Mutating an antibody Fv against a Spiroplasma DUF559 protein

The target is a DUF559 domain-containing protein from Spiroplasma, possibly one domain of it: MDSILEEEIYTQLKKHLNGERFEIIPQVKQSGFRIDLGIKDKTTGNFVLLIECDGHTYHSKPMYRARDIWRQSILESNGWKFERISLLQWWKGNQNKVIERVLKKIETLS

The starting design is an antibody Fv: VH: EVQLQQSGTVLARPGTSVKMSCKASGYTFTDNRIHWVKQRPGQGLEWIGSINPFIGRTNYKQKFKGKAKLTAVTSASTAYMEVNSLTNEDSAVYYCTRLNSGALLDYWGQGTLVTVSA VL: DIQMTQTTSSLSASLGDRVTIGCRASQDLEIFLNWYQQKPDGAVRLLIYYADKLQSGVPSRFSGSGSGTHFSLTISNLEQEDIGTYFCHQNIDHVSTFGSGTKLEIK

Backbone model:
């Protein structure tokens, strides 16, 4: 995990997610791209959700944002499901609501 | 009433190691990272590293990799830092501090004074 | 690593003065810049977070401003208890960084 944001999200997901069914995989490599976190369903062996943790200093610059959008659109066109969590949503917003949103998305997709 | 209670003053010889403690109370220990900060006499605050007590993950400033070792015993709500191969440059006050959910160092220990002398 | 620069290492001011302490970051922090106060006895406390928010229990004579790479801490109506050293701080990656500190003395 490359940032404190990624680790905080990982830690909270690990506390709430059913660890017998789901595994949280940091630094997922998929189709030549690296994704911050992946939620793997152990019963199928497949990722149900990929999660990007947007660190502002890296993702605030227009060039990096365009590349991130392009990367995500390629993966989504191949059927991958994404969630994005920003510094503002996490540190300034309501972390419980963010986690609830992610958990509900996992439930819907699995 | 979050409190971080640090271990007492250490007088050490060069070449030895010191292990200091930071006992947390007033919150669930595994909810927050513990950060460690060094301050030499008359100098500013220098970040050493941090530990996530829930997953055991550590992060260090490059100059402290191999020099400082961070551990935690969750059953005792206590974080530890060991500093090896002590020299005069390691004489400092060492603080532990808690990272809250907003990524803020909101509670600080009182500091542990380490004096290294021949 | 993100570098935090406080060009003023010490200030001397009179009671009731208004003082301003600056901090520059080597990378864009948006609003994620914090200020810490260290009292002469060594006690450290969070003062300002997210550039301009006061921590609970901090007097309103303290204020913060700035965004991006330029930030400042202002103390209006300086009081004796404000003696100490002030550090800016960032923590948006795994490598936390403090500024070098600005020591405030009252003459």
């Amino acid at each position: 995990m490359d940032s404190i944001l990624e680790e905080e999200i990982y830690t909270q997901l690990k506390k709430h997610l059913n660890g017998e069914r789901f595994e949280i995989i940091p630094q997922v490599k998929q189709s030549g791209f690296r994704i911050d976190l992946g939620i793997k369903d152990k019963t199928t062996g497949n990722f149900v959700l990929l999660i990007e943790c947007d660190g502002h200093t890296y993702h605030s610059k227009p060039m990096y944002r365009a590349r991130d959008i392009w990367r995500q659109s390629i993966l989504e066109s191949n059927g991958w499901k994404f969630e994005r969590i920003s510094l503002l949503q996490w540190w300034k917003g309501n972390q419980n609501k963010v986690i609830e949103r992610v958990l509900k998305k996992i439930e819907t997709l699995s | 009433e979050v409190q971080l209670q640090q271990s007492g003053t250490v007088l050490a010889r060069p070449g030895t190691s010191v292990k200091m403690s930071c006992k947390a109370s007033g919150y669930t220990f595994t909810d927050n990272r513990i950060h460690w900060v060094k301050q030499r006499p008359g100098q500013g605050l220098e970040w050493i590293g941090s530990i996530n007590p829930f997953i055991g993950r550590t992060n260090y400033k490059q100059k402290f990799k191999g020099k400082a070792k961070l551990t935690a015993v969750t059953s005792a709500s206590t974080a530890y830092m060991e500093v090896n191969s002590l020299t005069n440059e390691d004489s400092a006050v060492y603080y532990c501090t808690r990272l809250n959910s907003g990524a803020l160092l909101d509670y600080w220990g009182q500091g542990t004074l380490v004096t290294v002398s021949a | 690593d993100i570098q935090m620069t406080q060009t003023t290492s010490s200030l001397s001011a009179s009671l009731g003065d208004r003082v301003t302490i600056g901090c520059r970051a080597s990378q864009d922090l948006e609003i994620f810049l914090n200020w810490y106060q260290q009292k002469p006895d060594g006690a450290v406390r969070l003062l300002i977070y997210y550039a301009d928010k006061l921590q609970s229990g901090v007097p309103s004579r303290f204020s913060g401003s700035g965004s991006g790479t330029h930030f400042s801490l202002t103390i209006s109506n300086l009081e004796q208890e404000d003696i100490g050293t002030y550090f800016c701080h960032q923590n948006i990656d795994h490598v936390s960084t403090f500024g070098s500190g600005t020591k405030l003395e009252i003459k």

Numbering runs sequentially along each chain. Binder residues are marked VH or VL, and unmarked residues belong to the target. All structures and outcomes here are model predictions, untested by experiment.

VH lies along the target's first helix. VH R33 and VH R57 form salt bridges with E7, VH D31 pairs with K15, and VH F54 rests on T11, K14 and K15. VL covers a neighboring helical patch, with VL F32 against L87, L88 and W91. This design is the first lead.

1. The first mutation is VH A to G at position 103, where the alanine in CDR-H3 packs against W91. Is this variant predicted to bind the target more strongly? Result: Yes, it appears to bind more strongly and becomes the current lead. Glycine only grazes W91, while VL I92 gains contact with H56 and L87. Removing the methyl group may let the neighboring loops settle more closely.

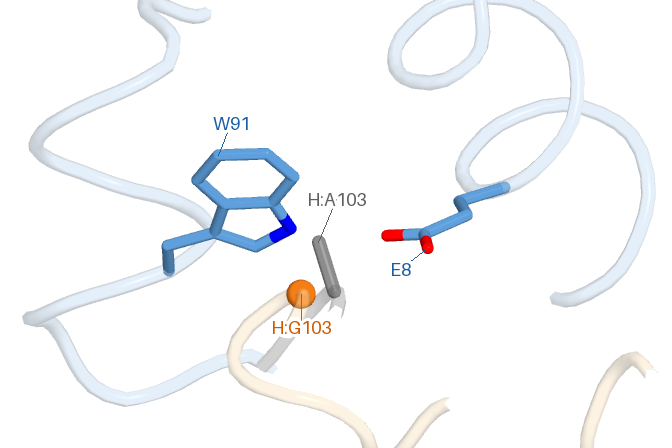
VH A to G at position 103 near E8 and W91, with the old side chain gray, the new one orange and target residues blue. Each close-up shows one of several predicted models, with close polar atoms joined by dashes; some don't hold up in repeat predictions, and the text doesn't count them.

2. This variant combines VH R to S at position 33, I to H at 55 and G to E at 103 with VL E to D at 30. The old residues respectively pair with E7, pack on E7 and Y10, graze W91 and touch H56. Does it bind more tightly than the current lead in the model? Result: No, less tightly. The Fv adopts a different pose, with VH E103 paired with K29 and VL D30 with R34. VH S33 and VH H55 make no lasting contact, so the new salt bridges apparently fail to replace the hold around E7.

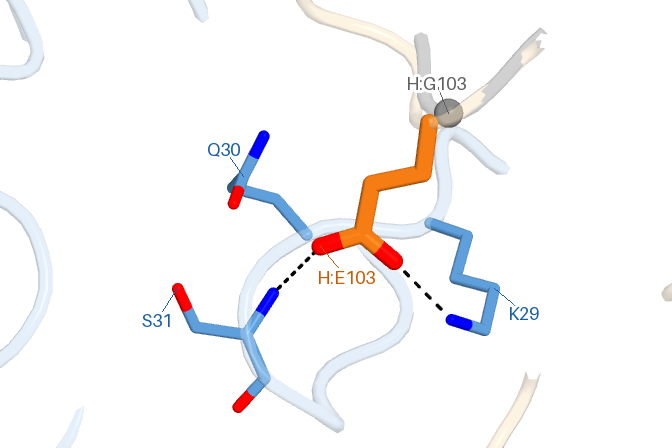
VH G to E at position 103 with K29, Q30 and S31, the old binder laid onto the new pose.

3. VH F to L at position 54 accompanies VL Y to N at 50. The phenylalanine covers T11, K14 and K15, while the tyrosine touches W91 and K92 and hydrogen-bonds to the W91 backbone. What is the predicted consequence for target engagement? Result: Probably much weaker engagement. The model finds no reliable placement for the Fv. Losing a ring on each side of the interface is a plausible cause, though the two effects cannot be separated.

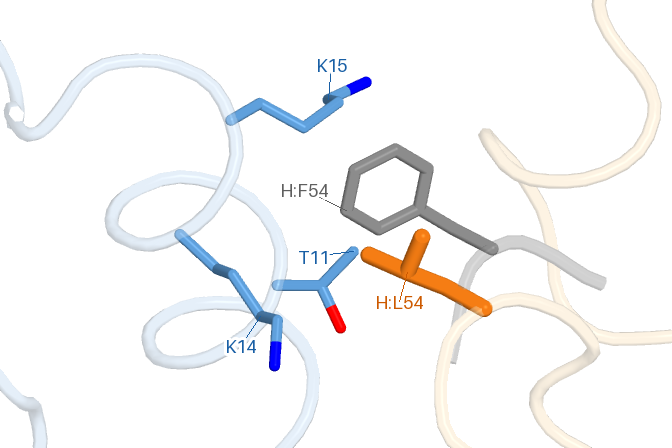
VH F to L at position 54, with T11, K14 and K15.

4. Would VH F to W at position 54 alone, enlarging the ring on T11, K14 and K15, be expected to change binding? Result: Yes, predicted binding is weaker. Tryptophan touches the same residues, so the contacts do not explain the loss. The bulkier ring may fit this helix surface less well.

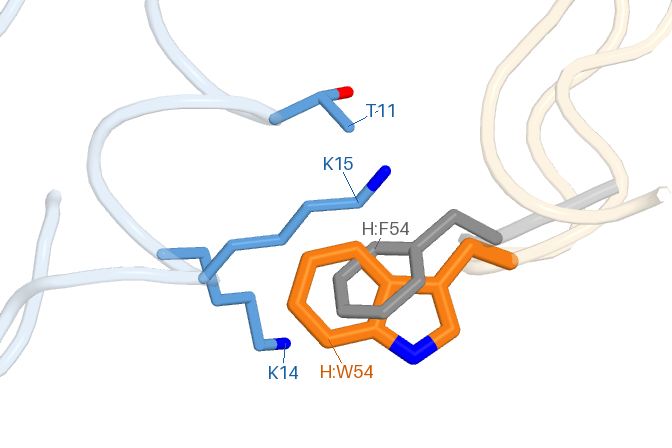
VH F to W at position 54, with T11, K14 and K15.

5. VH R to F at position 33 and N to K at 52 join VL D to V at 28 and I to V at 92. The old VH residues both bond to E7, the asparagine also to T11. VL D28 hydrogen-bonds to H56 through its backbone, and VL I92 touches H56, L87 and W91. Is this variant predicted to bind more strongly? Result: No, it appears to bind far more weakly, with no dependable pose. Disrupting the polar network around E7 may contribute, but no mutation is isolated.

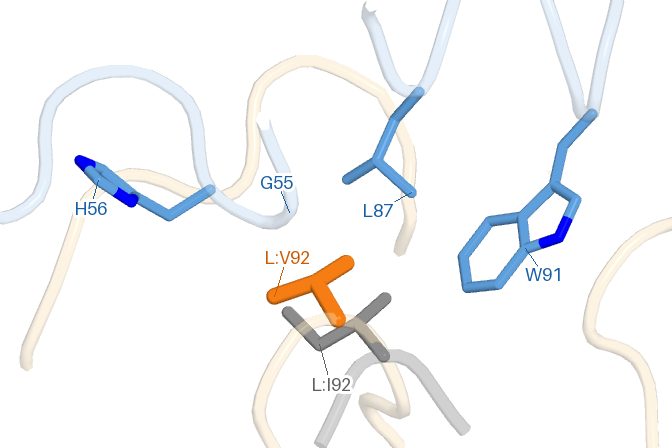
VL I to V at position 92, with G55, H56, L87 and W91.

6. VL F to L at position 32 replaces the ring lying against L87, L88 and W91. Is the variant modelled to bind more tightly than the current lead? Result: No, about as tightly, and the lead stays. Leucine keeps these contacts, and VL I31 now reaches L88. This greasy patch seems to accept a sizeable aliphatic side chain as readily as a ring.

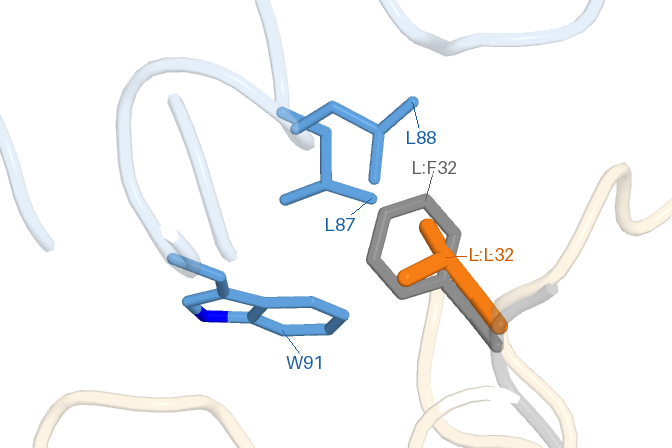
VL F to L at position 32, with L87, L88 and W91.

7. VH S to T at position 101 and G to S at 103 come with VL D to K at 28 and I to K at 31. The old VH residues bond to Q95 through the backbone and skim W91, respectively. VL D28 bonds to H56, and VL I31 rests on K92. What is the predicted effect on engagement? Result: Probably much weaker engagement, and the Fv cannot be placed with confidence. Added positive charge near K92 or crowding in CDR-H3 could be responsible.

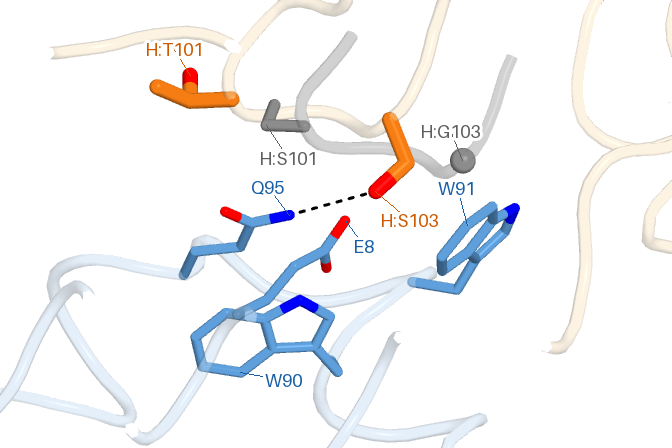
VH S to T at position 101 and G to S at 103, with E8, W90, W91 and Q95.

8. VH L to F at position 99 is paired with VL N to Q at 91. The leucine packs against I4, and the asparagine brushes I4 and W91. Would the pair bind any differently from the current lead in the model? Result: Yes, more strongly, and both mutations are carried forward. VH F99 spans I4 and E8, and VL Q91 packs against I4, although VH N52 loses its packing on E7. The larger side chains may fill space around I4, but neither can be credited alone.

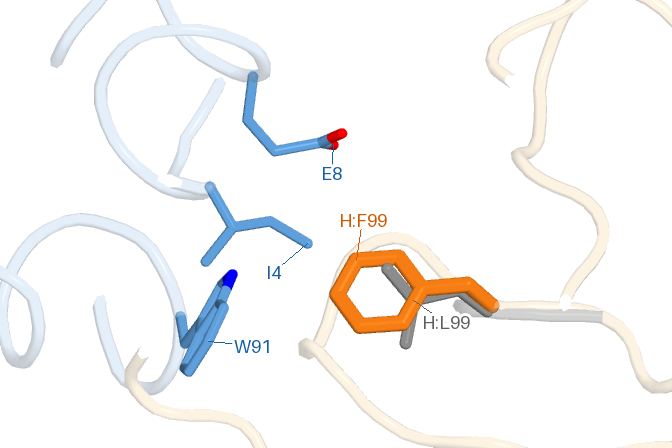
VH L to F at position 99, with I4, E8 and W91.

9. VH D to R at position 31 and R to D at 57 reverse two charges. The aspartate pairs with K15, while the arginine pairs with E7 and contacts M1. Is this variant predicted to bind more strongly? Result: No, it appears to bind far more weakly. No convincing pose emerges. In the lead's arrangement, both salt bridges would become like-charge encounters, which probably explains the loss.

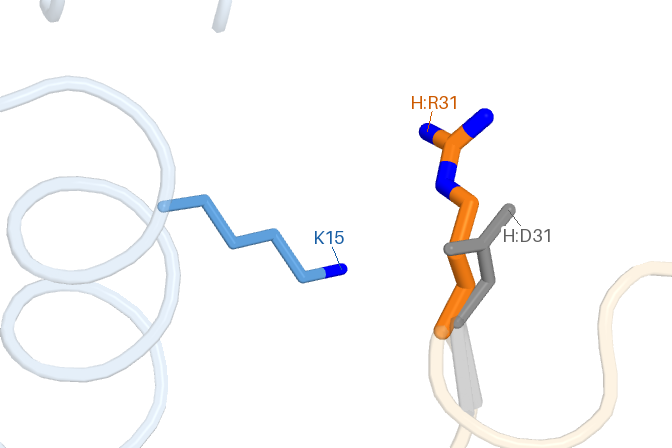
VH D to R at position 31 near K15, the variant laid onto the earlier design's pose.

10. VH G to A at position 103 restores the starting residue where glycine only skims W91. Is binding predicted to be tighter than for the current lead? Result: No, less tight. Alanine packs against W91 again, and contact with H56 shifts from VL D28 to VL Q27. This agrees with the first variant and suggests that even a methyl group here hinders the fit.

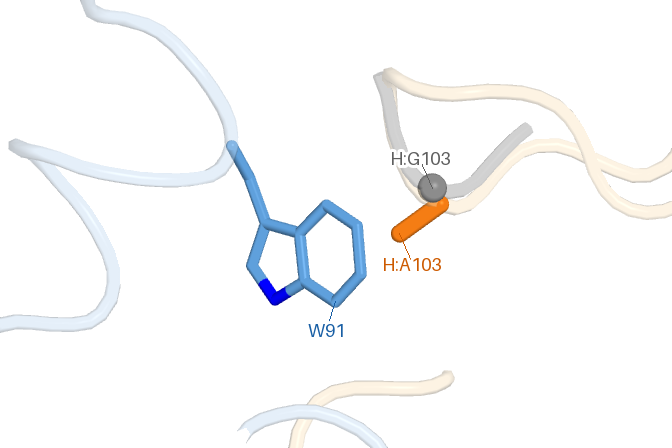
VH G to A at position 103, with W91.

11. VH R to K at position 33, G to D at 56 and G to K at 102 join VL V to P at 95. The arginine touches I4 and pairs with E7, VH G102 grazes W91, and the other two have no stable target contact. What is the predicted consequence for engagement? Result: Probably stronger engagement, and all four mutations enter the current lead. VH K33 forms salt bridges with both E7 and E8, while the other new residues make little or no contact. A few packing contacts elsewhere disappear. The added charge pairing is a plausible reason, though changes in loop shape could also matter.

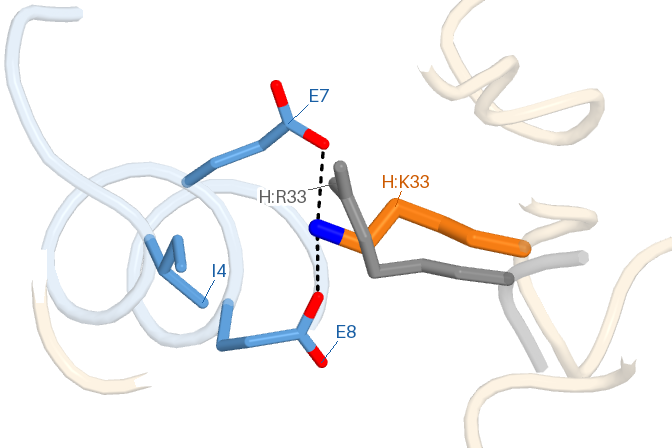
VH R to K at position 33, with I4, E7 and E8.

12. VH K to Y at position 33 replaces the partner of E7 and E8, and VL D to S at 28 replaces a residue brushing H56 and S60. Would this be expected to alter binding? Result: Yes, predicted binding is weaker. Tyrosine packs on I4, E7 and E8 and hydrogen-bonds to E7, but VH N52 loses its own bond to E7, and VL S28 has no lasting contact. A neutral ring probably cannot replace a positive charge beside these glutamates.

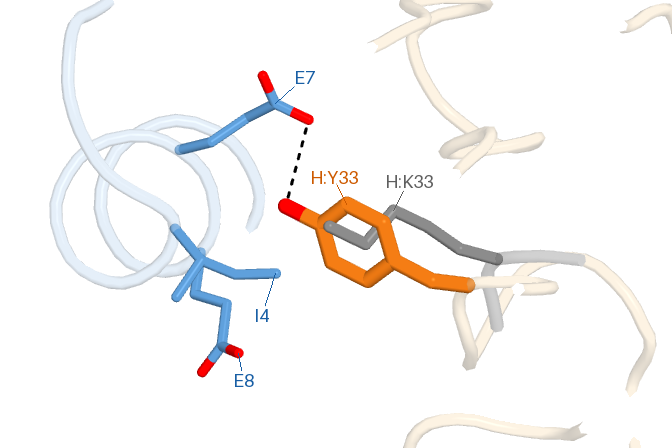
VH K to Y at position 33, with I4, E7 and E8.

13. VH F to G at position 54 and S to R at 101 accompany VL F to L at 32 and D to T at 93. The old residues respectively cover T11, K14 and K15, bond to Q95, pack on L87, L88 and W91, and graze I4. Is this variant predicted to bind more strongly? Result: No, it appears to bind far more weakly. VH G54 makes no stable contact and VH N52 loses its bond to E7, while the other mutated positions keep their partners. Since VL L32 was tolerated earlier, the missing VH ring is the leading suspect.

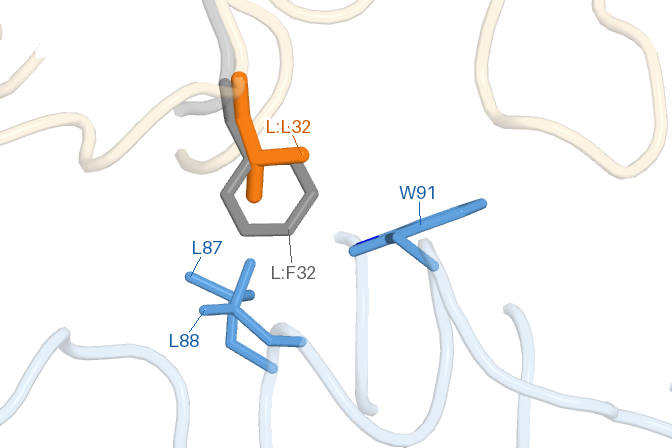
VL F to L at position 32, with L87, L88 and W91.

14. VH K to R at position 33 and F to S at 54 change the residues that pair with E7 and E8 and cover T11, K14 and K15. Does the variant bind more tightly than the current lead in the model? Result: No, far less tightly. Arginine keeps both salt bridges, but serine only brushes T11. VH N52 loses its bond to E7, and VL H94 its packing on S3 and I4. Loss of the ring again seems the likelier cause.

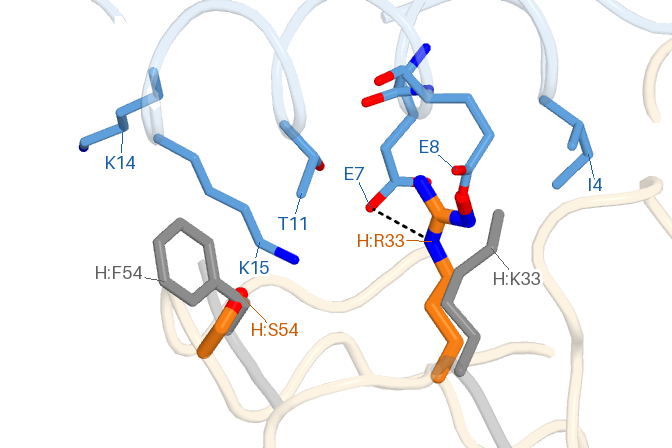
VH K to R at position 33 and F to S at 54, with I4, E7, E8, T11, K14 and K15.

15. VH F to W at position 99 comes with VL F to V at 32. The first ring touches I4, E8 and W91, and the second L87, L88 and W91. What is the predicted effect on engagement? Result: Probably little change, and the lead stays. Tryptophan keeps its packing and adds a hydrogen bond to E8, while valine only grazes L87 and W91. A gain and a loss may cancel, or both mutations may be neutral.

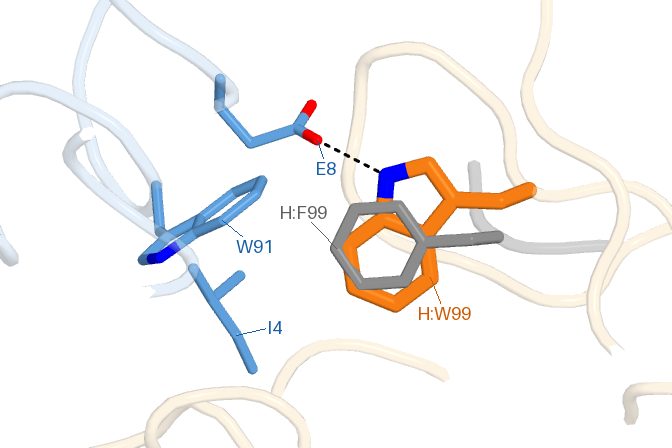
VH F to W at position 99, with I4, E8 and W91.

The best design overall is variant 11, which carries VH K33, D56, F99, K102 and G103 with VL Q91 and P95. It is predicted to bind far better than the starting design, with moderate confidence in its interface. Its sequence is: VH: EVQLQQSGTVLARPGTSVKMSCKASGYTFTDNKIHWVKQRPGQGLEWIGSINPFIDRTNYKQKFKGKAKLTAVTSASTAYMEVNSLTNEDSAVYYCTRFNSKGLLDYWGQGTLVTVSA VL: DIQMTQTTSSLSASLGDRVTIGCRASQDLEIFLNWYQQKPDGAVRLLIYYADKLQSGVPSRFSGSGSGTHFSLTISNLEQEDIGTYFCHQQIDHPSTFGSGTKLEIK

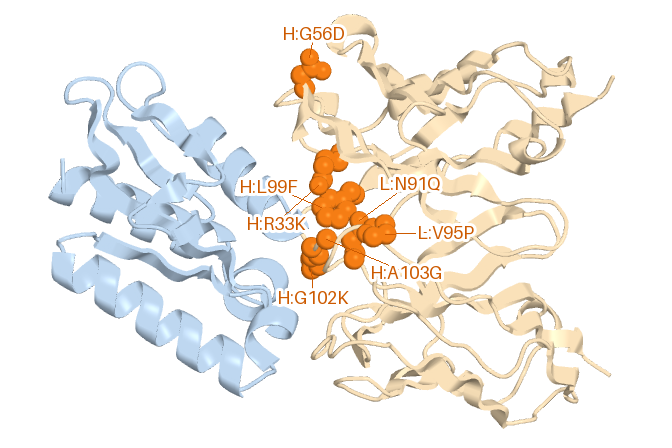
The final complex, with the target pale blue, the binder pale orange and side chains that differ from the start as orange spheres.

What does this target want from a binder? The predictions favor charges that complement its first helix: positive side chains at VH 33 and VH 57 facing E7, with the lysine at VH 33 also reaching E8, and an acid at VH 31 facing K15. VH N52 adds hydrogen bonds to E7 and T11. They favor phenylalanine at VH 54, an aromatic ring at VH 99 between I4, E8 and W91, and glycine at VH 103. On the patch around W91, phenylalanine or leucine suits VL 32, and VL Y50 supplies packing and a hydrogen bond to the target's backbone.

The predictions argue against reversing these charges, neutralizing VH 33, shrinking or enlarging VH F54, or adding a side chain at VH 103. Only the enlargement at VH 54 and the alanine and glycine at VH 103 isolate these effects, so the other warnings are inferences from combined mutations.